The target was a nucleotide-binding universal stress protein of the UspA family, from Eubacteriales.

Target sequence: MKHLLIPIDGSECSIQAVTAIKQIFPPSHADVTLLTVREDVDSNSTVILNQMIKDTMPVLDKAASLLLEYNVNKVVDFGIAGNTILRYAKQHNIDIIIITKRTHSALSVFLGSVAVHLVKYGHCPVIVLPENHYEL

Starting minibinder: MTMLEFVKKHGGDNEAFSRFVSELAEGTESIDEWLELLDEILDFFRKNKSLINGSPYILGDALPRLIKARQ

Co-folded model of the target and the binder:
Amino acid sequence: MKHLLIPIDGSECSIQAVTAIKQIFPPSHADVTLLTVREDVDSNSTVILNQMIKDTMPVLDKAASLLLEYNVNKVVDFGIAGNTILRYAKQHNIDIIIITKRTHSALSVFLGSVAVHLVKYGHCPVIVLPENHYEL
Amino acid sequence: MTMLEFVKKHGGDNEAFSRFVSELAEGTESIDEWLELLDEILDFFRKNKSLINGSPYILGDALPRLIKARQ
Repeated sequence: MKHLLIPIDGSECSIQAVTAIKQIFPPSHADVTLLTVREDVDSNSTVILNQMIKDTMPVLDKAASLLLEYNVNKVVDFGIAGNTILRYAKQHNIDIIIITKRTHSALSVFLGSVAVHLVKYGHCPVIVLPENHYEL
Repeated sequence: MTMLEFVKKHGGDNEAFSRFVSELAEGTESIDEWLELLDEILDFFRKNKSLINGSPYILGDALPRLIKARQ
């Protein structure tokens, strides 16, 4: 059983990574954690943080709907994206982090600071998926 | 060449190791072969983390044959 972590930012690319998992990991071989990191937090108020979780959950619900055969955990966390992803992965014994080559409008976005940070400071392997996985 | 032999030869270079394992992944012809290779990579990294500078990455471009064969 592999424990997978998939960062989700709501982009089509991050959601496409979810569908590619089904092609390379059978449901019997993987548990999935979908993680969105909110970097725009400026309060430690429990009320505000809980509202931000509630506002963010629909993004995770959409991604989770593509993985009905899998054991899926949906998580909203707060902080600087790269550090938060690595902290989560270490604390929860994540085996593999899965990202895509593209996350937004630029062709090299997923090779930016977050991807470099995960590879440089990470403690678990990263799978970097191509765009449009099921049309290969 | 084994993963240990490769890492010792290349001084723990993470990009070199990542290319090596991505090339091994490209050679897999079934989901079972891929999962077996992945188990070996994870076991190797867990046991030999101090020998590698950073976290290895696997380029999904190496997996198109595996994805296509499953479809």

All structures and changes in binding described here were predicted by computation, not measured.

The first trial was L59V/I67D. Binder Leu59 had grazed target Val128, and binder Ile67 had rested against target Gln23. On a quick pass, predicted binding seemed unchanged, so the starting design remained the reference. Both new side chains only brushed the target, suggesting that neither original contact carried much weight.

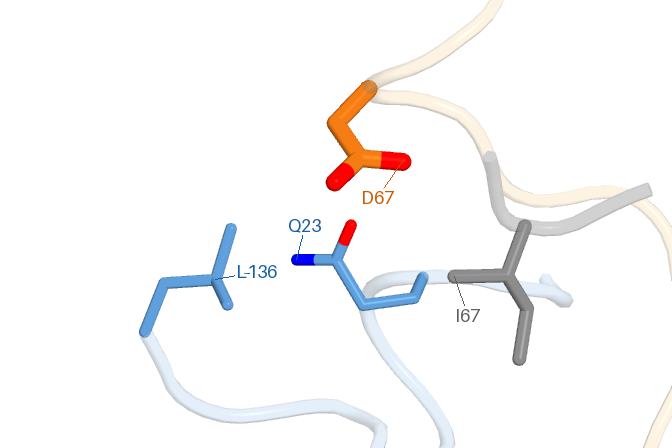
I67D near target Gln23 and Leu136, with the old side chain gray, the new one orange and target residues blue. In every panel, a dashed line is a polar contact in that particular model; some don't hold up in repeat predictions, and the text doesn't count them.

I31K/G54I replaced Ile31, which lay against target Pro26, and Gly54, which skimmed target Val119, Lys120 and Gly122. The predicted effect was strongly unfavorable. No reliable bound arrangement emerged, perhaps because of charge at a nonpolar contact, bulk in the binder's loop, or both.

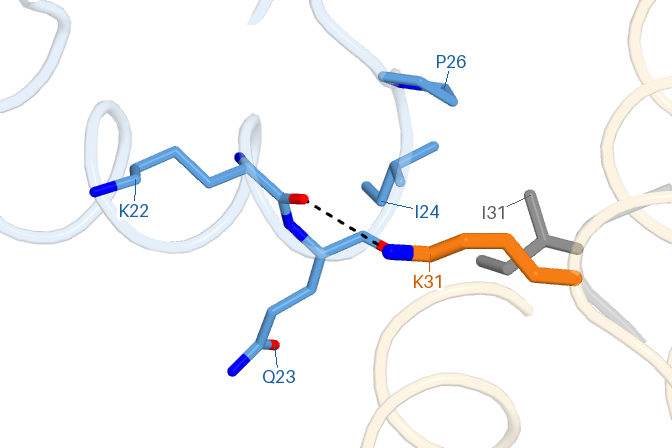
I31K beside target Gln23, Ile24 and Pro26.

In L42A/L63G, the outgoing Leu42 had touched target Lys2, Ile96 and Pro125, and Leu63 had touched target Ile24. Binding was expected to fall far below the reference. The binder could not be placed with confidence, plausibly because both swaps removed hydrophobic packing and glycine also destabilizes helices.

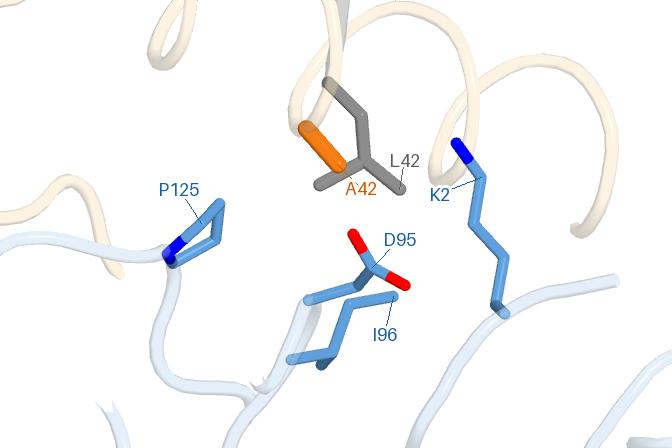
L42A among target Lys2, Ile96 and Pro125.

I67P/R70K changed two residues of the binder's last helix, both leaning on target Gln23. As modeled, it appeared to leave binding unaffected and was not kept. Neither replacement held a steady contact, but binder Arg65 now hydrogen-bonded to target Gln23, possibly compensating.

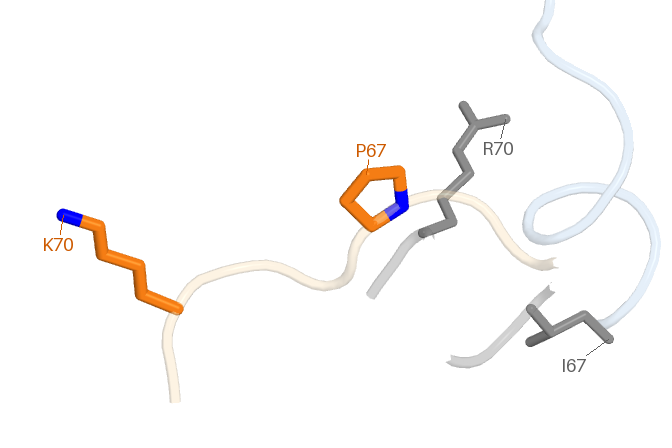
I67P/R70K, with the old binder overlaid on the new pose.

Next came I58Q/I67T. Binder Ile58 had formed backbone hydrogen bonds with target Val126 and Val128 while packing against Ile127; binder Ile67 had met target Gln23. The computed verdict was a large loss. No dependable complex formed. Since position 67 had tolerated other swaps, the likelier cause was polar glutamine at a hydrophobic strand pairing.

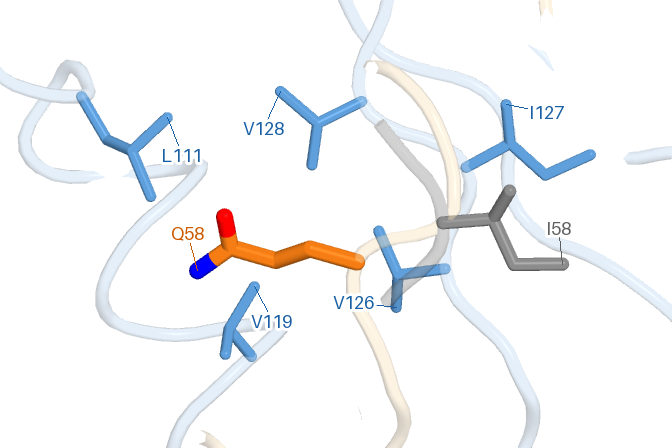
I58Q alongside target Val126, Ile127 and Val128.

P56F/A62V replaced Pro56, which sat on target Pro125 and made a backbone hydrogen bond to Val126, and Ala62, which had no lasting contact. Introducing the pair increased predicted affinity, making it the reference. Phe56 kept both interactions, Val62 stayed off the target, and binder Leu59 settled onto target Val128. Removing proline may have eased strand pairing, though neither swap was tested alone.

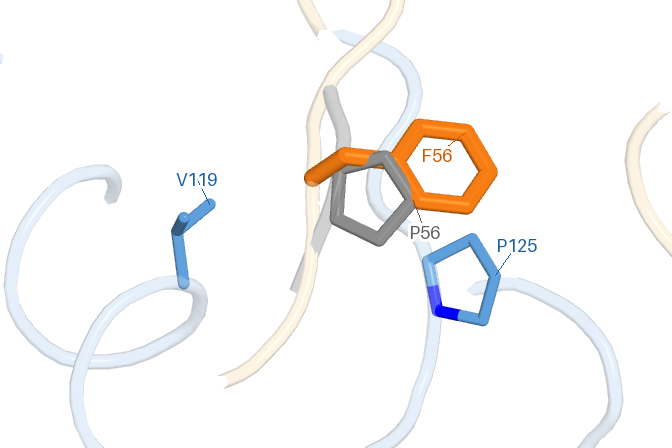
P56F near target Val119 and Pro125.

In S55R/G60N, Ser55 had hydrogen-bonded to the backbone of target Val119 and Cys124 and touched His123, while Gly60 had paired with the backbone of target Val128. This seemed to hurt predicted binding. Asn60 kept its pairing, but Arg55 lost those bonds and lay against target Tyr121 and Gly122 as the binder shifted. Arginine was probably too long for serine's niche.

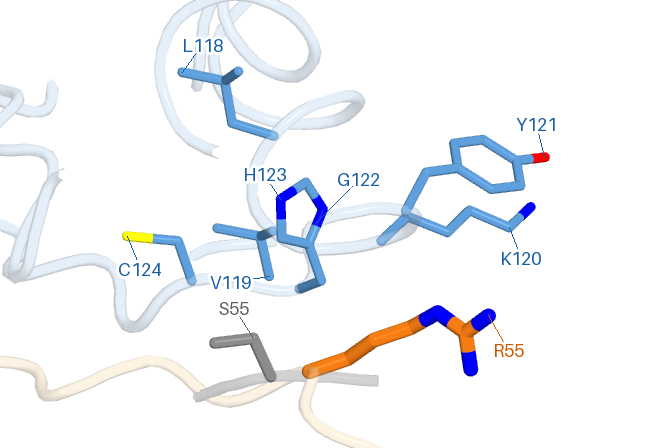
S55R beside the target stretch from Leu118 to Cys124.

L35M/Y57W altered Leu35, which touched target Phe25, Pro26 and His29, and Tyr57, which covered target Val119 and Val126. The modeled effect was unfavorable. Met35 traded target Pro26 for Lys2, Trp57 additionally reached target Leu111, and binder Leu59 slipped off target Val128. These contacts did not clearly explain the decline.

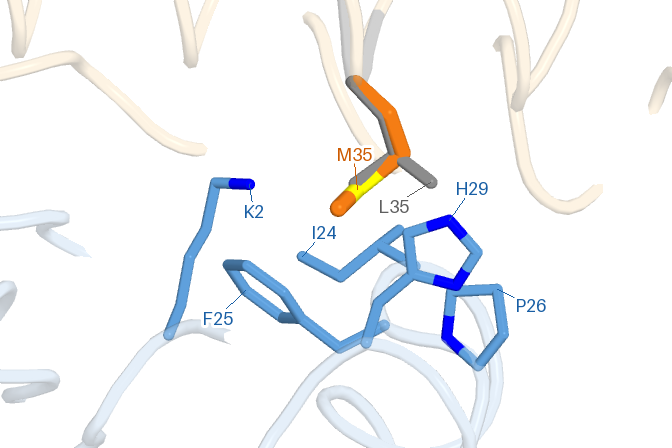
L35M near target Lys2, Phe25, Pro26 and His29.

S55I/R70V removed the hydrogen-bonding Ser55 along with Arg70, which in this reference rested on target His133. Binding was expected to drop sharply. Ile55 touched target Val119, Gly122 and His123 without hydrogen bonding, Val70 made no stable contact, and binder Asp61 lost its salt bridge to target Lys101. Nonpolar packing apparently made a poor substitute for these polar links.

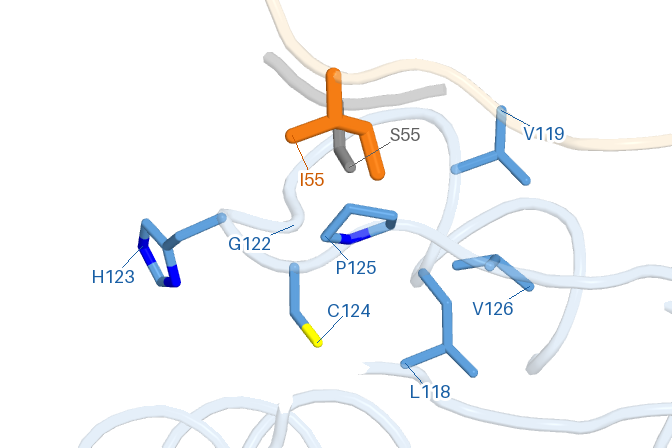
I55 from the S55I swap near target Val119, Gly122 and His123.

G54Q/R70H exchanged Gly54, which lightly touched target Val119, Lys120, Gly122 and His123, and Arg70, the neighbor of target His133. In the model it appeared to impair binding. Gln54 hydrogen-bonded to the backbone of target Lys120, but His70 only grazed target Gln23, and binder Phe45 left target Pro125. The binder's loop may have needed glycine's flexibility.

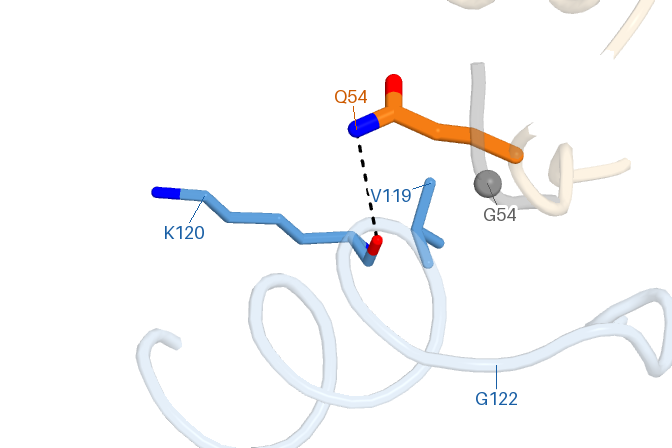
G54Q near target Val119, Lys120 and Gly122.

For I31T/L59I, the old contacts were Ile31 on target Pro26 and Leu59 on target Val128. The prediction came out as a loss. Ile59 preserved its contact, whereas Thr31 merely brushed target Gln23 and Ile24, pointing to reduced hydrophobic coverage at position 31.

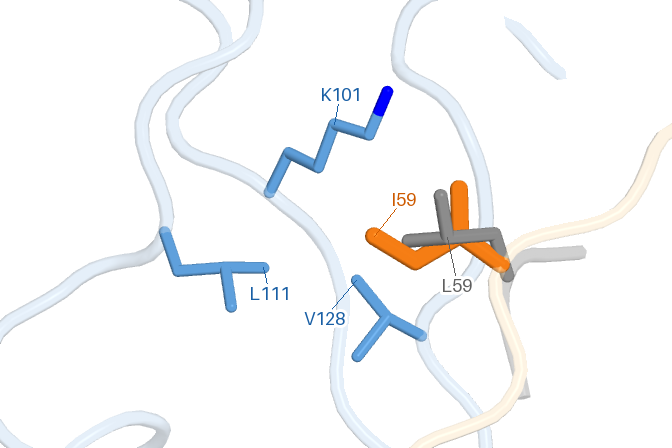
L59I near target Lys101, Leu111 and Val128.

I58D/K68Q changed Ile58, backbone-paired with target Val126 and Val128, and Lys68, which had no regular partner. The swaps greatly decreased predicted affinity. No trustworthy placement was found, probably because aspartate is a poor strand former and costly to bury.

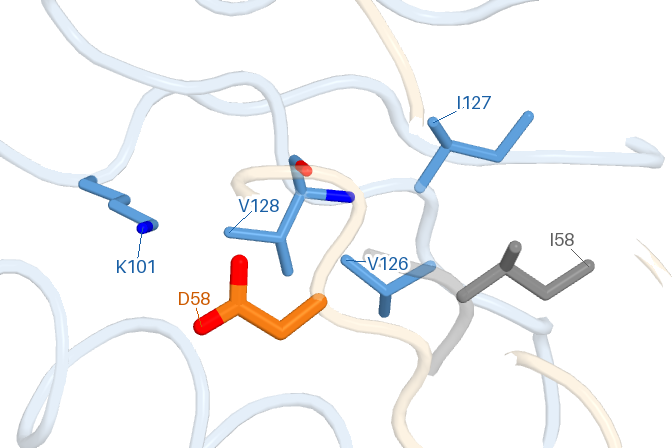
I58D overlaid on the earlier pose, beside target Val126, Ile127 and Val128.

With L38W/G60V, Leu38 had nestled against target Phe25 and Ile96, and Gly60 had bonded to the backbone of target Val128. Modeled binding seemed to suffer. Trp38 added target Pro125 and Ile127, and Val60 also reached Ile127, while binder Ser55 lost target His123. Two larger side chains may have crowded the same patch.

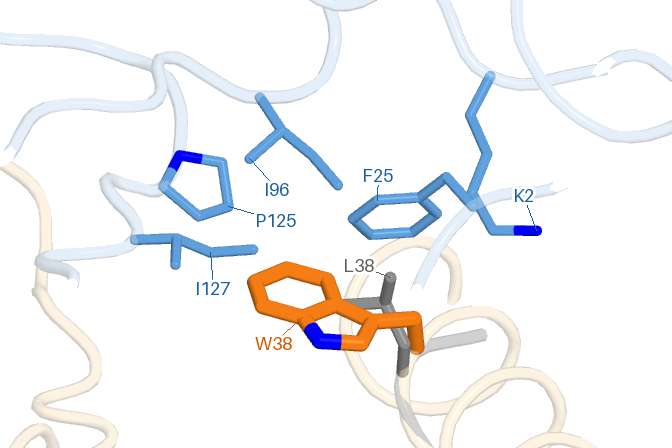
L38W among target Phe25, Ile96, Pro125 and Ile127.

I31S/K68A took out Ile31, the partner of target Pro26, and the unengaged Lys68. The computed effect was severely unfavorable. The complex could not be modeled reliably. As with lysine and threonine, a polar residue at position 31 was the main suspect.

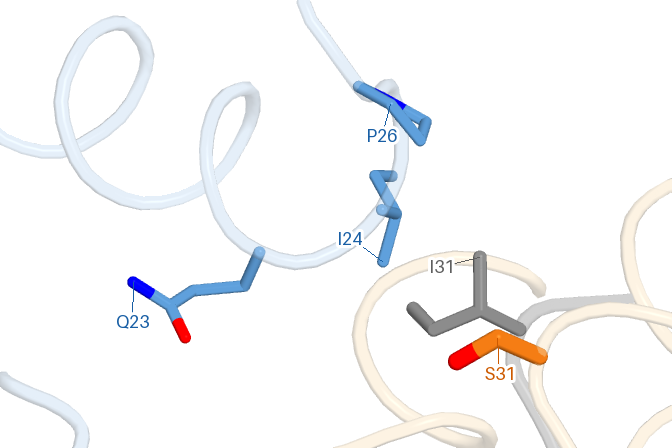
I31S overlaid on the earlier pose, near target Gln23, Ile24 and Pro26.

L35Q/L59N replaced Leu35, against target Phe25, Pro26 and His29, and Leu59, against target Val128. Binding was expected to rise, and this became the reference. Gln35 hydrogen-bonded to the backbone of target Ile24, a bond binder Trp34 gave up, while Asn59 just grazed target Lys101 and Val128. Binder Leu38 exchanged target Ile96 for Ile127, and binder Pro64 gained target Pro130, so repacking may have contributed.

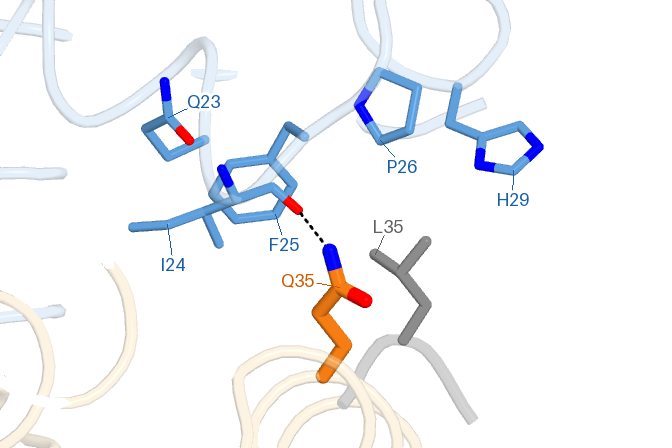
L35Q near target Ile24, Phe25, Pro26 and His29.

In L42T/P64L, Leu42 had spanned target Lys2, Ile96 and Pro125, and Pro64 had met target Pro130. The modeled pair appeared to weaken binding. Leu64 additionally reached target His133, but Thr42 kept only target Pro125, presumably being too short to fill leucine's place.

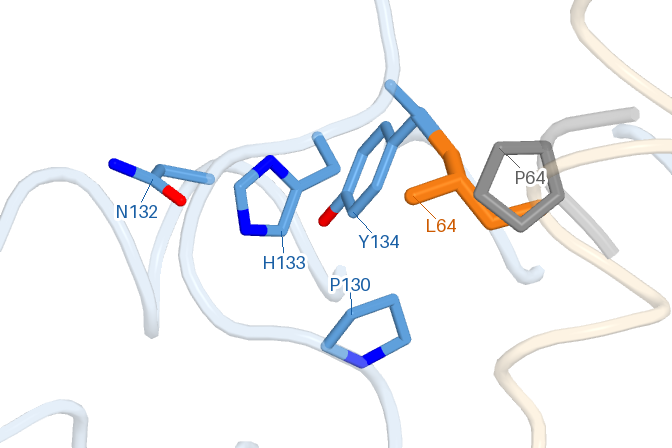
P64L near target Pro130 and His133.

Q35L/F45Y changed Gln35, bonded to the backbone of target Ile24, and Phe45, which lay on target His123 and Pro125. The computed verdict was a gain, giving a new reference. The restored Leu35 packed against target Phe25, Tyr45 kept both partners, and binder Leu38 picked up target Lys2 and Ile96. Tighter hydrophobic packing may have helped; Gln35 evidently was not needed to keep the earlier gain.

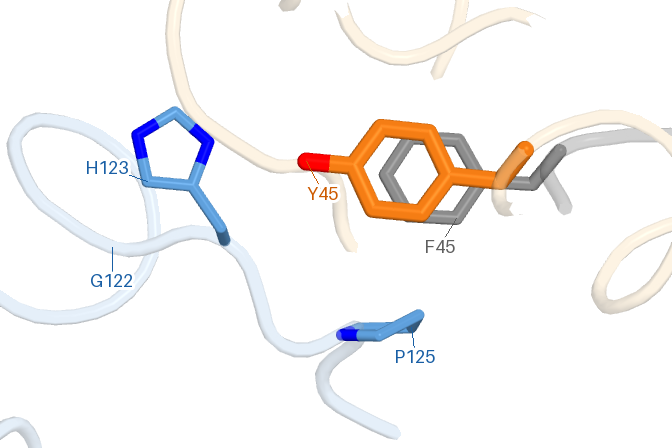
F45Y beside target Gly122, His123 and Pro125.

G27K/G60A replaced Gly27, which had no consistent contact, and Gly60, backbone-paired with target Val128. Introducing them left predicted affinity about the same, so the reference stood. Lys27 stayed clear of the target, while Ala60 kept the pairing and touched target Leu129. There was apparently room for a methyl group, with little benefit.

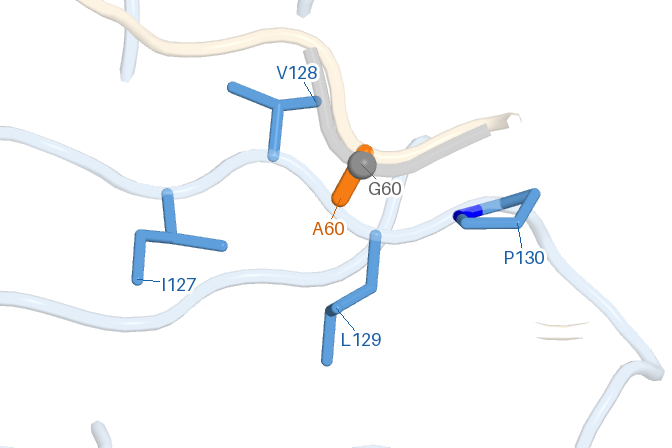
G60A beside target Ile127, Val128, Leu129 and Pro130.

The best design carried F45Y/P56F/L59N/A62V and was predicted to bind far better than the start, with a confidently modeled interface.

Its sequence: MTMLEFVKKHGGDNEAFSRFVSELAEGTESIDEWLELLDEILDFYRKNKSLINGSFYINGDVLPRLIKARQ

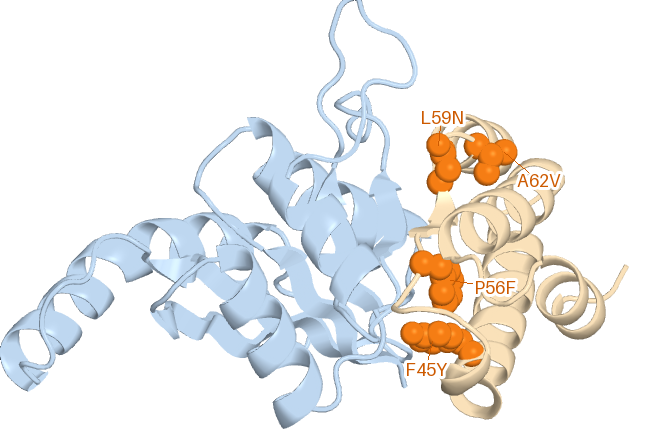
The final complex, with the target pale blue, the binder pale orange and side chains differing from the start as orange spheres.

Because swaps came in pairs, individual preferences remained inferences. The predictions favored a binder that paired its backbone with target Val126 and Val128 through positions 56, 58 and 60. That stretch suited phenylalanine at 56, tyrosine at 57, hydrophobic isoleucine at 58 and glycine or alanine at 60, with asparagine accommodated at 59. Nearby, the models favored Gly54 and a small, hydrogen-bonding Ser55 against the target's backbone from Val119 to Cys124.

They also favored a hydrophobic helix face of binder Ile31, Trp34, Leu35, Leu38 and Leu42 over target Ile24, Phe25, Ile96, Pro125 and Ile127, with aromatic Tyr45 on target His123 and Pro125. Salt bridges from binder Asp39 to target Lys2 and from binder Asp61 to target Lys101 flanked this core, while binder position 67 was forgiving. The predictions argued against polar residues at binder positions 31 and 58, shorter ones at 42, and extra bulk at 54 and 55 or at 38 and 60 together, even when it added contacts.